Target, a Roadblock/LAMTOR2 domain-containing protein from a Candidatus Lokiarchaeota archaeon: MRDRLISHSQVSYFLNKVIQNFPNFAAGVVADKNGFPLASKITHNFPYREQDLALEAIADERNFIPSSQYVKVKRSLNQNGTIKLLLILHKPNQYVNGFKKLKNIIRRQILF

Starting antibody Fv: VH: QVQLQESGAELVRPGASVKLSCKASGYSLDIAYYNWVKQRPGQGLEWIGNIRQYNGKTNYNQKFKDKATLTVDKSSNTAYIQLSSPTSEDSAVYYCTRNTFLFEYWGQGTTLTVSA VL: DIQLTQSPALMSASPGEKVTMTCSASSSVRFIYWYQQKPRSSPKPWIYLTSKLDSGVPARFSGSGSGTSYSLTISSMEAEDAATYYCQQFYNGRITFGGGTKLELK

Folding the sequences together gives this model.
């Protein structure tokens, strides 16, 4: 049996660790290959909902969430690409050093 | 692998409340949704509603809002649908599914017959 | 809620024929999902995210569309493809099924 026991708390904790590295964070989601949201975090003023994030995370095409206002960061969290991370960041006018930390967090995690 | 085991066929009189169950086995994912889907004989699929396991949040098809009540027992990985005041229109097969959008896992269906 | 209308409700095809069935939405949707159901069986996931085949689905199946107009196509009918096909959409936690297209072997 290769099924994993994954709780909402575990996925949320992972997402919060990622978010801590991005002061310009607007919204984020962990989603499965079908667009089902496993966990999300959305700032008060962000105008899109969890489902919009989940579908954006797995879409090959863009524009469920307009990219002109945001930086979109998409990452696969497992080798076969069935679990996706989407971060939506406000466009900064300064360097943000979170991407190296993101790479390390994804590499070291054992949830997915 | 997740398997969904629905409760057995039911024969009820009109007005007698009925509660159907759907137990998930194989592993526990509290982030899952359970959906319930109705299918009358020879008819298509109707979505009744869903419930998210970890927080109990529900969404209902407006048609079923006053008919169906969805609950979940986290400790047993079992979802329930309770049908109030059944009529012959409620005679159908009731499917449970898990991990919404695509309905990745479907139960075998529970036949409910409401006698005349 | 968004309404999905499938056409035709009933169709027949001989082995080897190309089959196309449609799913029209009352307003724009992002993705359509397709299910196959054979008699006395629960529906099976078939096509997800409009065009992606679920595991084990034969390559002769395809899905396409955008906005309000979507289709499922079988490039060459086989006997095992006789079934009822349902389209489905998801928006804001709410789900709608189409009325189904019953495909029979001629």
């Amino acid at each position: 049996m290769r099924d994993r026991l994954i709780s909402h708390s575990q996925v949320s904790y992972f997402l919060n660790k990622v978010i801590q590295n991005f002061p310009n964070f607007a919204a984020g989601v962990v989603a499965d290959k079908n667009g089902f949201p496993l966990a999300s975090k959305i700032t008060h003023n962000f105008p899109y909902r969890e489902q919009d994030l989940a579908l954006e995370a797995i879409a090959d095409e863009r524009n469920f969430i307009p990219s002109s206002q945001y930086v979109k960061v998409k990452r696969s969290l497992n080798q076969n690409g069935t679990i996706k991370l989407l971060l939506i960041l406000h466009k900064p006018n300064q360097y943000v050093n979170g991407f190296k930390k993101l790479k390390n967090i994804i590499r070291r995690q054992i949830l997915f | 692998q997740v398997q969904l085991q629905e409760s057995g066929a039911e024969l009820v009189r009109p007005g007698a409340s009925v509660k159907l169950s759907c137990k998930a086995s194989g592993y526990s994912l509290d982030i899952a949704y359970y959906n319930w889907v109705k299918q009358r004989p020879g008819q298509g699929l109707e979505w009744i509603g869903n419930i998210r396991q970890y927080n109990g949040k529900t969404n209902y098809n407006q048609k079923f809002k006053d008919k169906a009540t969805l609950t979940v027992d986290k400790s047993s990985n079992t979802a329930y649908i309770q049908l109030s005041s059944p009529t012959s229109e409620d005679s159908a097969v009731y499917y449970c599914t898990r991990n919404t959008f695509l309905f990745e896992y479907w139960g075998q269906g529970t036949t409910l017959t409401v006698s005349a | 809620d968004i309404q999905l209308t499938q056409s035709p409700a009933l169709m027949s095809a001989s082995p080897g024929e190309k089959v196309t069935m449609t799913c029209s939405a009352s307003s724009s949707v992002r993705f359509i999902y397709w299910y196959q159901q054979k008699p006395r069986s629960s529906p099976k996931p078939w096509i997800y995210l409009t065009s992606k085949l679920d595991s084990g689905v034969p390559a002769r199946f395809s899905g396409s569309g955008s906005g309000t107009s979507y289709s499922l196509t079988i490039s060459s009918m086989e006997a095992e493809d006789a079934a009822t096909y349902y389209c489905q959409q998801f928006y804001n936690g709410r789900i709608t099924f189409g009325g189904g297209t019953k495909l029979e072997l001629k």

The site took in the target's N-terminal stretch around Ile6 and His8, a strand and loop region from Asp32 to Ala39, and a largely acidic helical segment from Glu50 to Ile58 with its flanking loops. At the start, VH mainly covered the N-terminal stretch, Phe36 and Leu38, while VL lay mostly along the acidic segment.

Numbering is sequential along each chain. Antibody residues carry the prefix VH or VL, and all others belong to the target. Each variant was built on the template, the best design up to that point. Nothing was measured in a lab, and every structure and outcome came from computational prediction.

## Variant 1

VL D54E was favored by the calculation and became the template. VL Asp54, in CDR-L2, had only grazed Lys33, and the longer glutamate found no stable partner. Elsewhere, VH Arg52 gained a hydrogen bond to the Leu38 backbone, VH Ile31 met Ser7 and VL Tyr48 met Asn34, while VH Leu29 left Ile6 and VL Lys52 lost its salt bridge to Asp60. Any benefit was probably indirect.

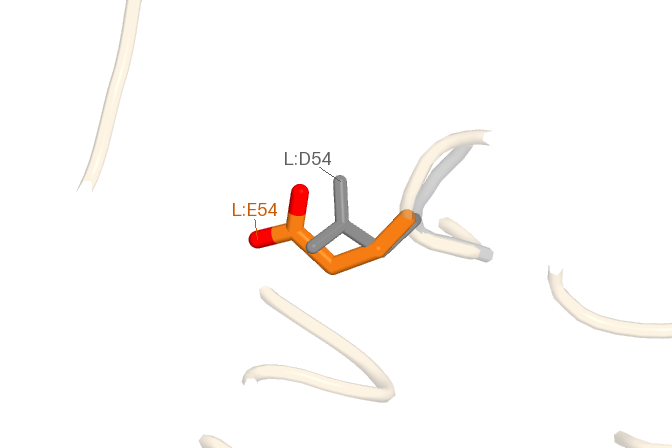
VL D54E, with the old side chain gray and the new one orange; target residues, blue in these close-ups, are too distant to appear here. Each close-up shows one of several predicted models, with close polar atoms joined by dashes; the text follows the consensus of the predictions, so the two can differ.

## Variant 2

VH N59L ranked worse than the template. VH Asn59, in CDR-H2, had hydrogen-bonded to Arg49. Leucine, similar in size but without a polar group, made no lasting contact, and VL Tyr48 and VL Leu49 both came off Asn34. The amide's hydrogen bond was probably worth keeping.

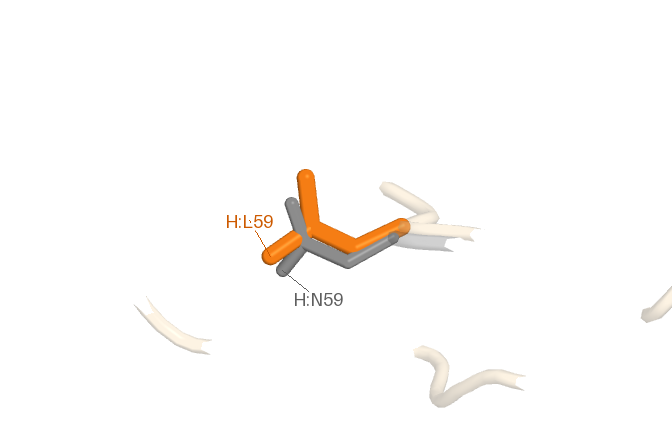
VH N59L, with no target residue near enough to draw.

## Variant 3

VH R52Y was strongly disfavored by the calculation. From CDR-H2, VH Arg52 had formed a salt bridge with Glu50 and hydrogen bonds to the backbone of Pro37 and Leu38. The variant could not be placed reliably on the target, plausibly because a rigid, neutral ring cannot reproduce the charge and spread of donors in a guanidinium group.

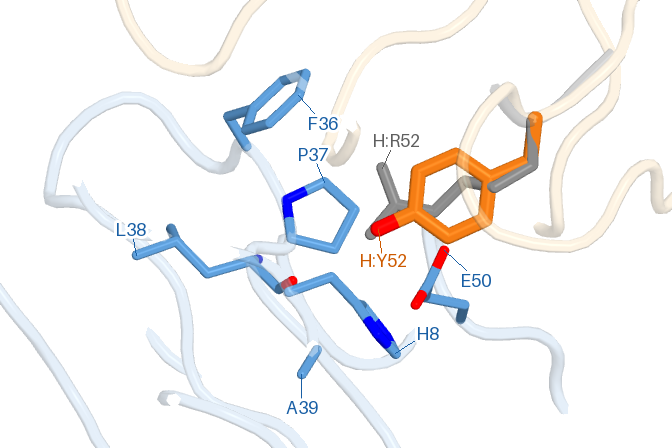
VH R52Y beside His8, Phe36, Pro37, Leu38 and Glu50.

## Variant 4

VH Y27E with VL L49Y/G93Y ranked far worse. In the template, VH Tyr27 lay against Arg2 and Leu5, VL Leu49 against Asn34 and Ile58, and VL Gly93 just brushed Gln51. No dependable complex emerged. One aromatic ring had been removed and others added in place of smaller residues, and this variant alone could not show which mutation mattered.

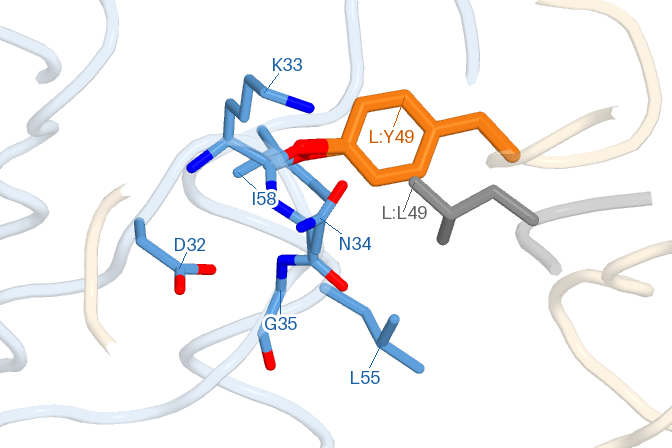
VL L49Y near Asp32, Lys33, Asn34, Leu55 and Ile58.

## Variant 5

VH Y54T was heavily disfavored. VH Tyr54, in CDR-H2, had both rested against His8 and hydrogen-bonded to it, and with threonine the binding mode became uncertain. Threonine keeps a hydroxyl but has neither the reach nor the flat face of tyrosine, which suggested that His8 needed the ring.

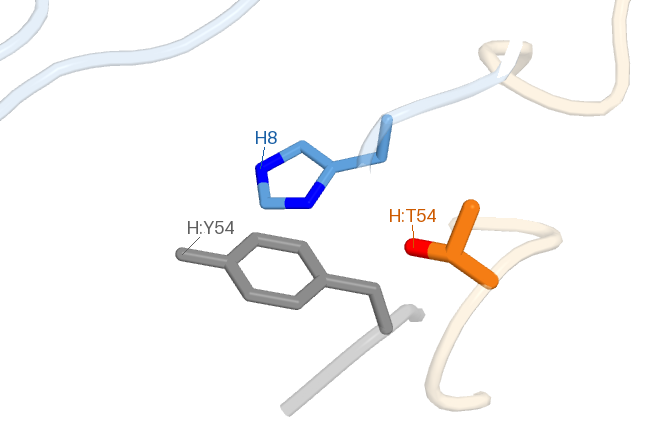
VH Y54T next to His8.

## Variant 6

With VL L49A, the design ranked worse. VL Leu49 had reached from CDR-L2 to Asn34 and Ile58, whereas alanine held on to neither. Its neighbors rearranged: VL Tyr48 moved from Asn34 to Lys33, VL Tyr33 met Asn34 and VL Phe31 met Ala59. These contacts apparently did not make up for the missing leucine, and VH Ile31 also left Phe36.

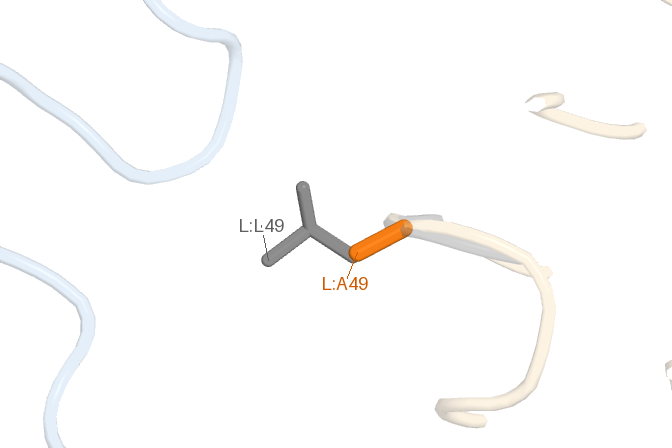
VL L49A, with no target residue within drawing range.

## Variant 7

The calculation disfavored VH R52E. Glutamate kept none of the arginine's bonds to Glu50, Pro37 and Leu38, as expected for an acid facing a carboxylate and backbone carbonyls. VH Ile31 lost Phe36, although VH Leu29 returned to Ile6 and VL Lys52 to Asp60. Reversing the charge cost less than introducing tyrosine had, so shape probably mattered here as well.

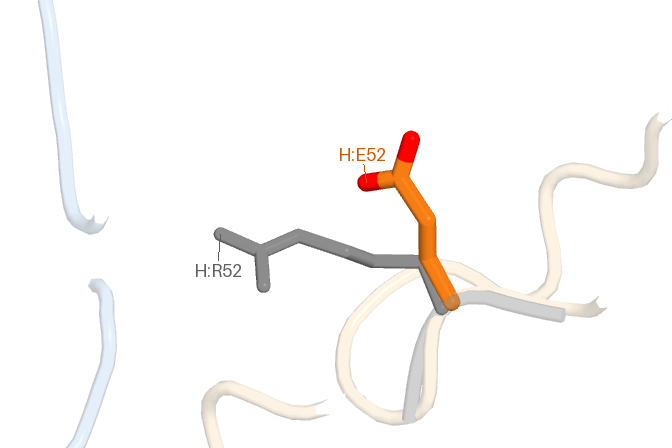
VH R52E, shown without target residues because none is close enough.

## Variant 8

VH S28T/L29T/L102A ranked better and was carried forward as the template. VH position 28 had no persistent contact before or after. Also in CDR-H1, VH Thr29 traded the leucine's packing on Leu5 for a hydrogen bond to the Ile6 backbone. In CDR-H3, VH Leu102 had hardly reached Asp3, whereas the backbone of VH Ala102 bonded to Asp32.

VH Tyr33 also gained Gln51 and VL Phe90 gained Leu55, while VH Tyr54 lost its hydrogen bond to His8. The new bonds offered a plausible explanation, but the credit could not be divided among the mutations.

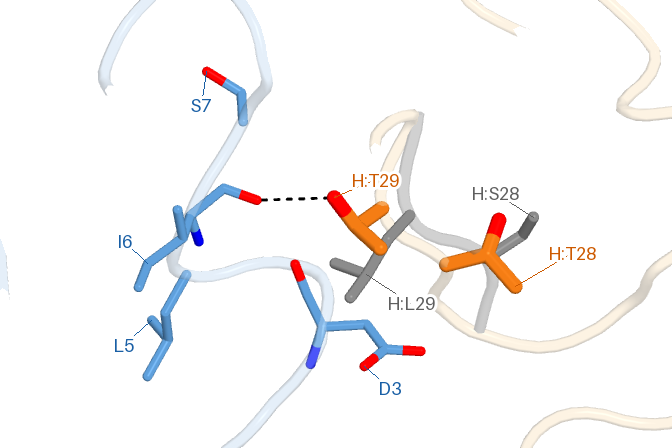
VH S28T/L29T alongside Asp3, Leu5, Ile6 and Ser7.

## Variant 9

VH A102V ranked below the new template. The backbone hydrogen bond to Asp32 disappeared, and valine offered nothing in its place. VH Tyr33 lost Glu50 and Gln51, and VH Arg52 lost Leu38, although VH Tyr54 bonded to His8 again and VL Arg30 paired with Asp52. Since leucine had also lacked the Asp32 bond, a larger side chain may keep this backbone from approaching.

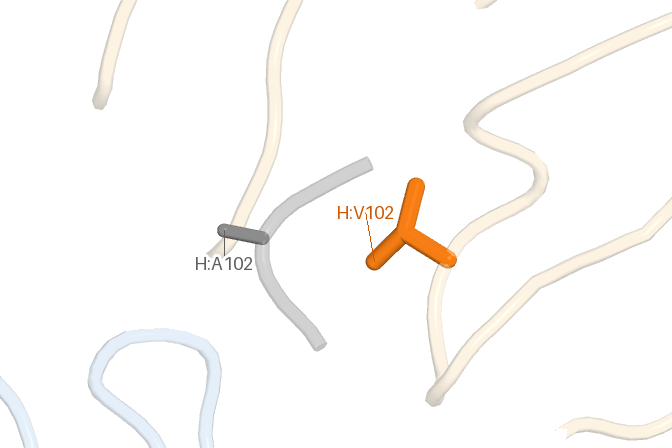
VH A102V, with no target residue close enough to be shown.

## Variant 10

VH T29D was disfavored by the calculation. Where threonine had hydrogen-bonded to the Ile6 backbone, aspartate only skimmed Leu5 and Ile6. VH Thr28 picked up a main-chain bond to Ile6, but VH Ile31 left Phe36 and VH Tyr33 left Glu50 and Gln51. A carboxylate cannot donate a hydrogen bond as a hydroxyl does, which may explain the result.

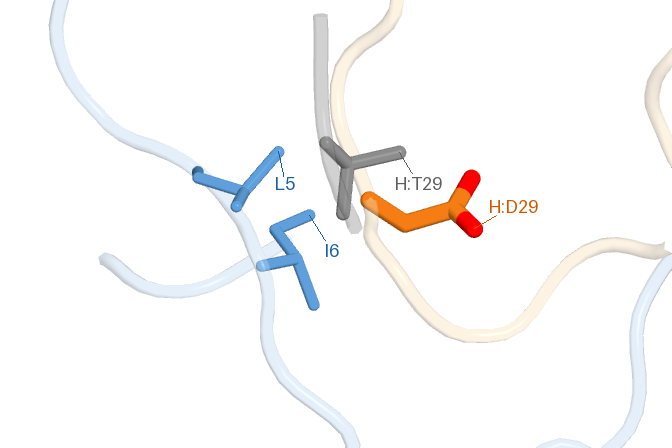
VH T29D beside Leu5 and Ile6.

## Variant 11

VH R52W with VL R30V/F31V ranked much worse. VH Trp52 lay against Pro37 without the arginine's polar bonds. In CDR-L1, VL Val30 kept Leu55 and met Arg62 but gave up Phe64 and the salt bridge to Glu56. VL Val31 only grazed Leu55 and Ala59, where phenylalanine had covered Leu55 and Ile58. The Fv shifted on the target. Losing VH Arg52 had been costly by itself, so the share of the VL mutations remained unclear.

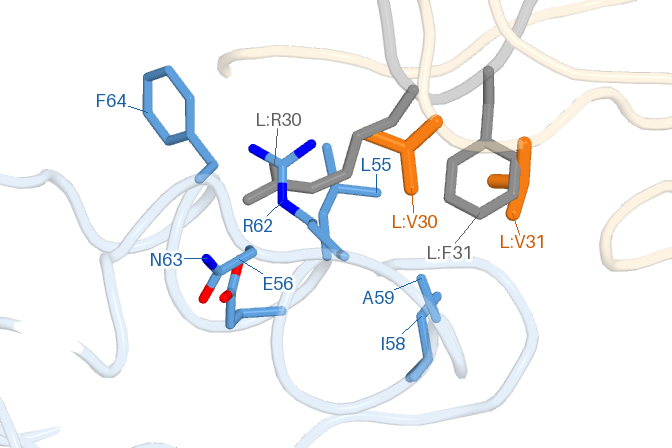
VL R30V/F31V near Leu55, Glu56, Ile58, Ala59, Arg62 and Phe64.

## Variant 12

VL Y48R, a framework mutation, was disfavored. The tyrosine had leaned on Asn34. Arginine instead lay along Lys33 and hydrogen-bonded to its backbone, bringing like charges close together. Repulsion and the lost Asn34 contact probably outweighed both that bond and a new contact between VH Phe101 and Ile83.

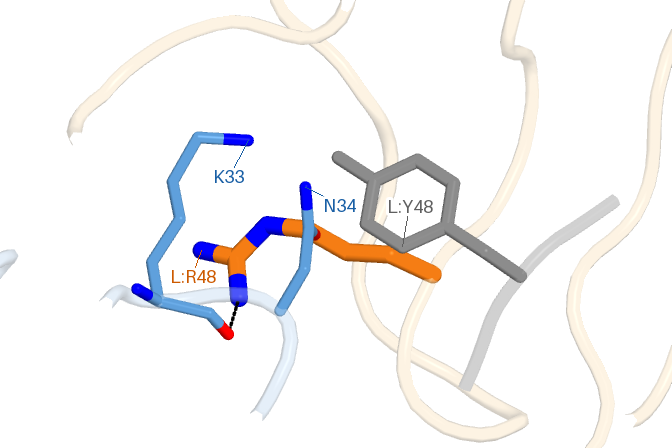
VL Y48R next to Lys33 and Asn34.

## Variant 13

VH F101H with VL S28Y/F31V ranked worse. VH Phe101, in CDR-H3, had packed against Asp32 and Leu38, while histidine made only glancing contact with Asp32, Lys33 and Asn34. VL Tyr28 lost the serine's faint touch on Arg62 and Phe64, and VL Val31 kept Leu55 but not Ile58. The Fv moved, and VH Arg52 lost Pro37. Reduced hydrophobic packing was a likely cause, though no mutation could be singled out.

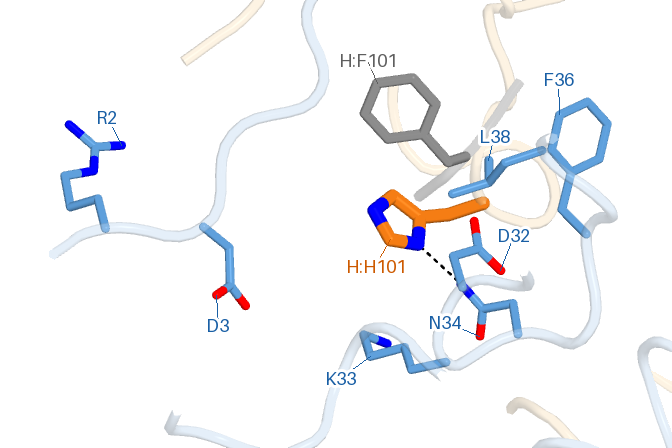
VH F101H among Asp3, Asp32, Lys33, Asn34, Phe36 and Leu38.

## Variant 14

The calculation ranked VH I31V worse. From CDR-H1, VH Ile31 had touched Ile6, Ser7, His8, Phe36 and Leu38. Valine, shorter by just one carbon, retained only His8 and Leu38. The pose changed, with the preceding CDR-H1 residues gaining contacts to Ile6 while VH Tyr33 and VH Phe101 lost partners. The full isoleucine seemed necessary to span this patch.

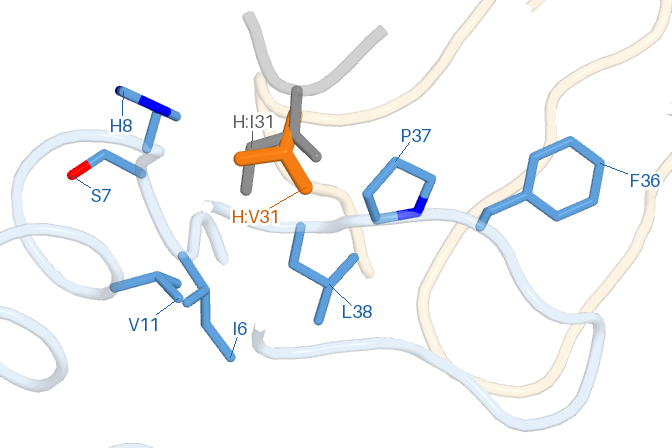
VH I31V surrounded by Ile6, Ser7, His8, Phe36 and Leu38.

## Variant 15

VH F101N was disfavored by the calculation. Asparagine abandoned the phenylalanine's place against Asp32 and Leu38 and, in an altered pose, only brushed the N-terminal stretch, Ile83 and Phe112. VH Ile31 lost Phe36, and VH Tyr33 lost Glu50 and Gln51. Like the histidine variant, this pointed to a preference for a large nonpolar side chain.

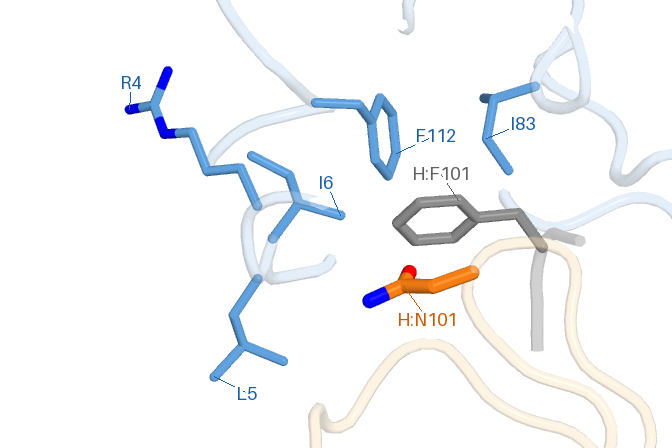
VH F101N near Arg4, Leu5, Ile6, Ile83 and Phe112.

## Variant 16

VH T29A ranked far below the template. Alanine touched Ile6 but could not keep the threonine's hydrogen bond to its backbone. The Fv repositioned, gaining VL contacts at Lys33 and Asn34, while VH Ile31 lost Ile6 and VH Tyr33 lost Glu50 and Gln51. Alanine and aspartate both lacked the hydroxyl, though the contacts did not explain why alanine cost more.

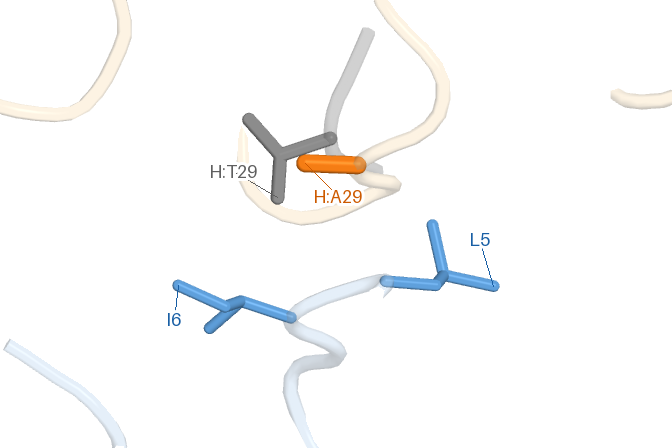
VH T29A beside Leu5 and Ile6.

## Variant 17

VL L49Y was strongly disfavored. With tyrosine replacing the leucine that had rested on Asn34 and Ile58, no credible pose was found. This mutation might therefore have sufficed to cause the drop in variant 4, although the template had changed since. Together with the alanine result, it suggested a space that tyrosine overfills and alanine leaves empty.

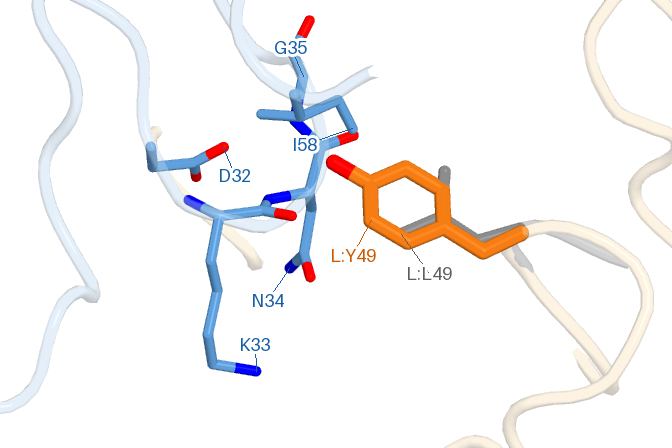
VL L49Y near Asp32, Lys33, Asn34, Gly35 and Ile58.

## Variant 18

VL F90L ranked better and was kept. In CDR-L3, VL Phe90 had packed against Gln51, Asp52 and Leu55. Leucine retained Gln51 and Leu55 but released Asp52, which formed a salt bridge with VL Arg30, and VL Phe31 gained Ala59. The smaller side chain may have preserved the useful packing while making room for the charge pair.

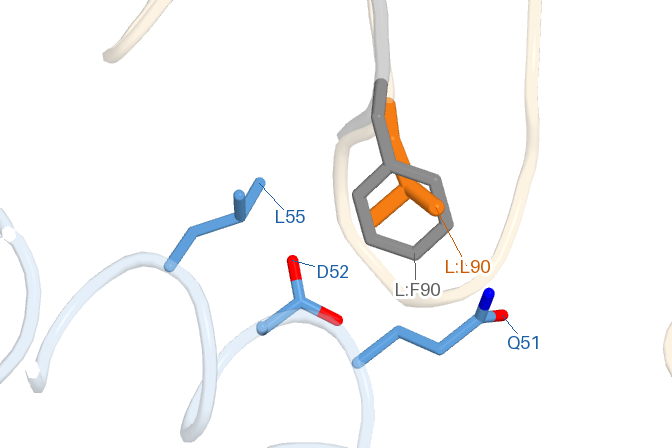
VL F90L against Gln51, Asp52 and Leu55.

## The resulting design

The best design carried VH S28T/L29T/L102A and VL D54E/F90L. It ranked far better than the starting Fv, and its interface was predicted with confidence.

Final sequence: VH: QVQLQESGAELVRPGASVKLSCKASGYTTDIAYYNWVKQRPGQGLEWIGNIRQYNGKTNYNQKFKDKATLTVDKSSNTAYIQLSSPTSEDSAVYYCTRNTFAFEYWGQGTTLTVSA VL: DIQLTQSPALMSASPGEKVTMTCSASSSVRFIYWYQQKPRSSPKPWIYLTSKLESGVPARFSGSGSGTSYSLTISSMEAEDAATYYCQQLYNGRITFGGGTKLELK

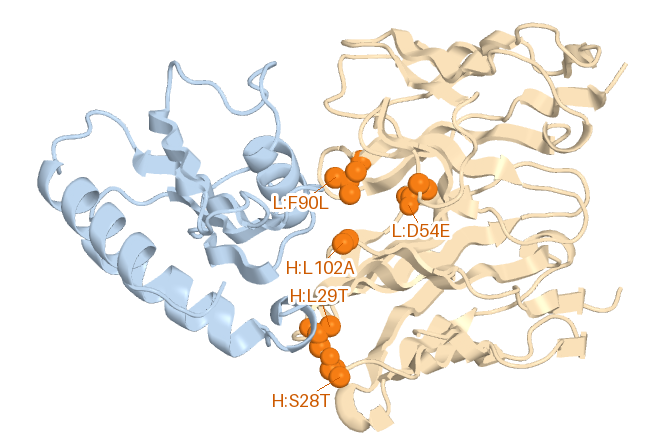
The whole final complex, with the target pale blue, the Fv pale orange and side chains that differ from the start as orange spheres.

## What the target wants

Along the N-terminal stretch, the predictions favored a hydroxyl at VH 29 for the Ile6 backbone, an isoleucine at VH 31 reaching across to Phe36 and Leu38, and tyrosine at VH 54 against His8. At the central loop, they favored phenylalanine at VH 101, a small residue at VH 102, tyrosine at VL 48 and a medium-sized aliphatic residue at VL 49.

The acidic segment was best matched by arginine at VH 52, linking Glu50 to the Pro37 and Leu38 backbone, with asparagine at VH 59 for the adjoining Arg49. Leucine was preferred to phenylalanine at VL 90. VH Tyr33, VL Arg30 and VL Phe31 also engaged this segment in the final model, but none was tested alone.

The predictions argued against replacing VH Arg52 with an aromatic or acidic residue, adding positive charge beside Lys33, enlarging VL 49 or VH 102, removing the polar groups at VH 29 or VH 59, and trimming the side chains at VH 31, VH 54, VH 101 or VL 49.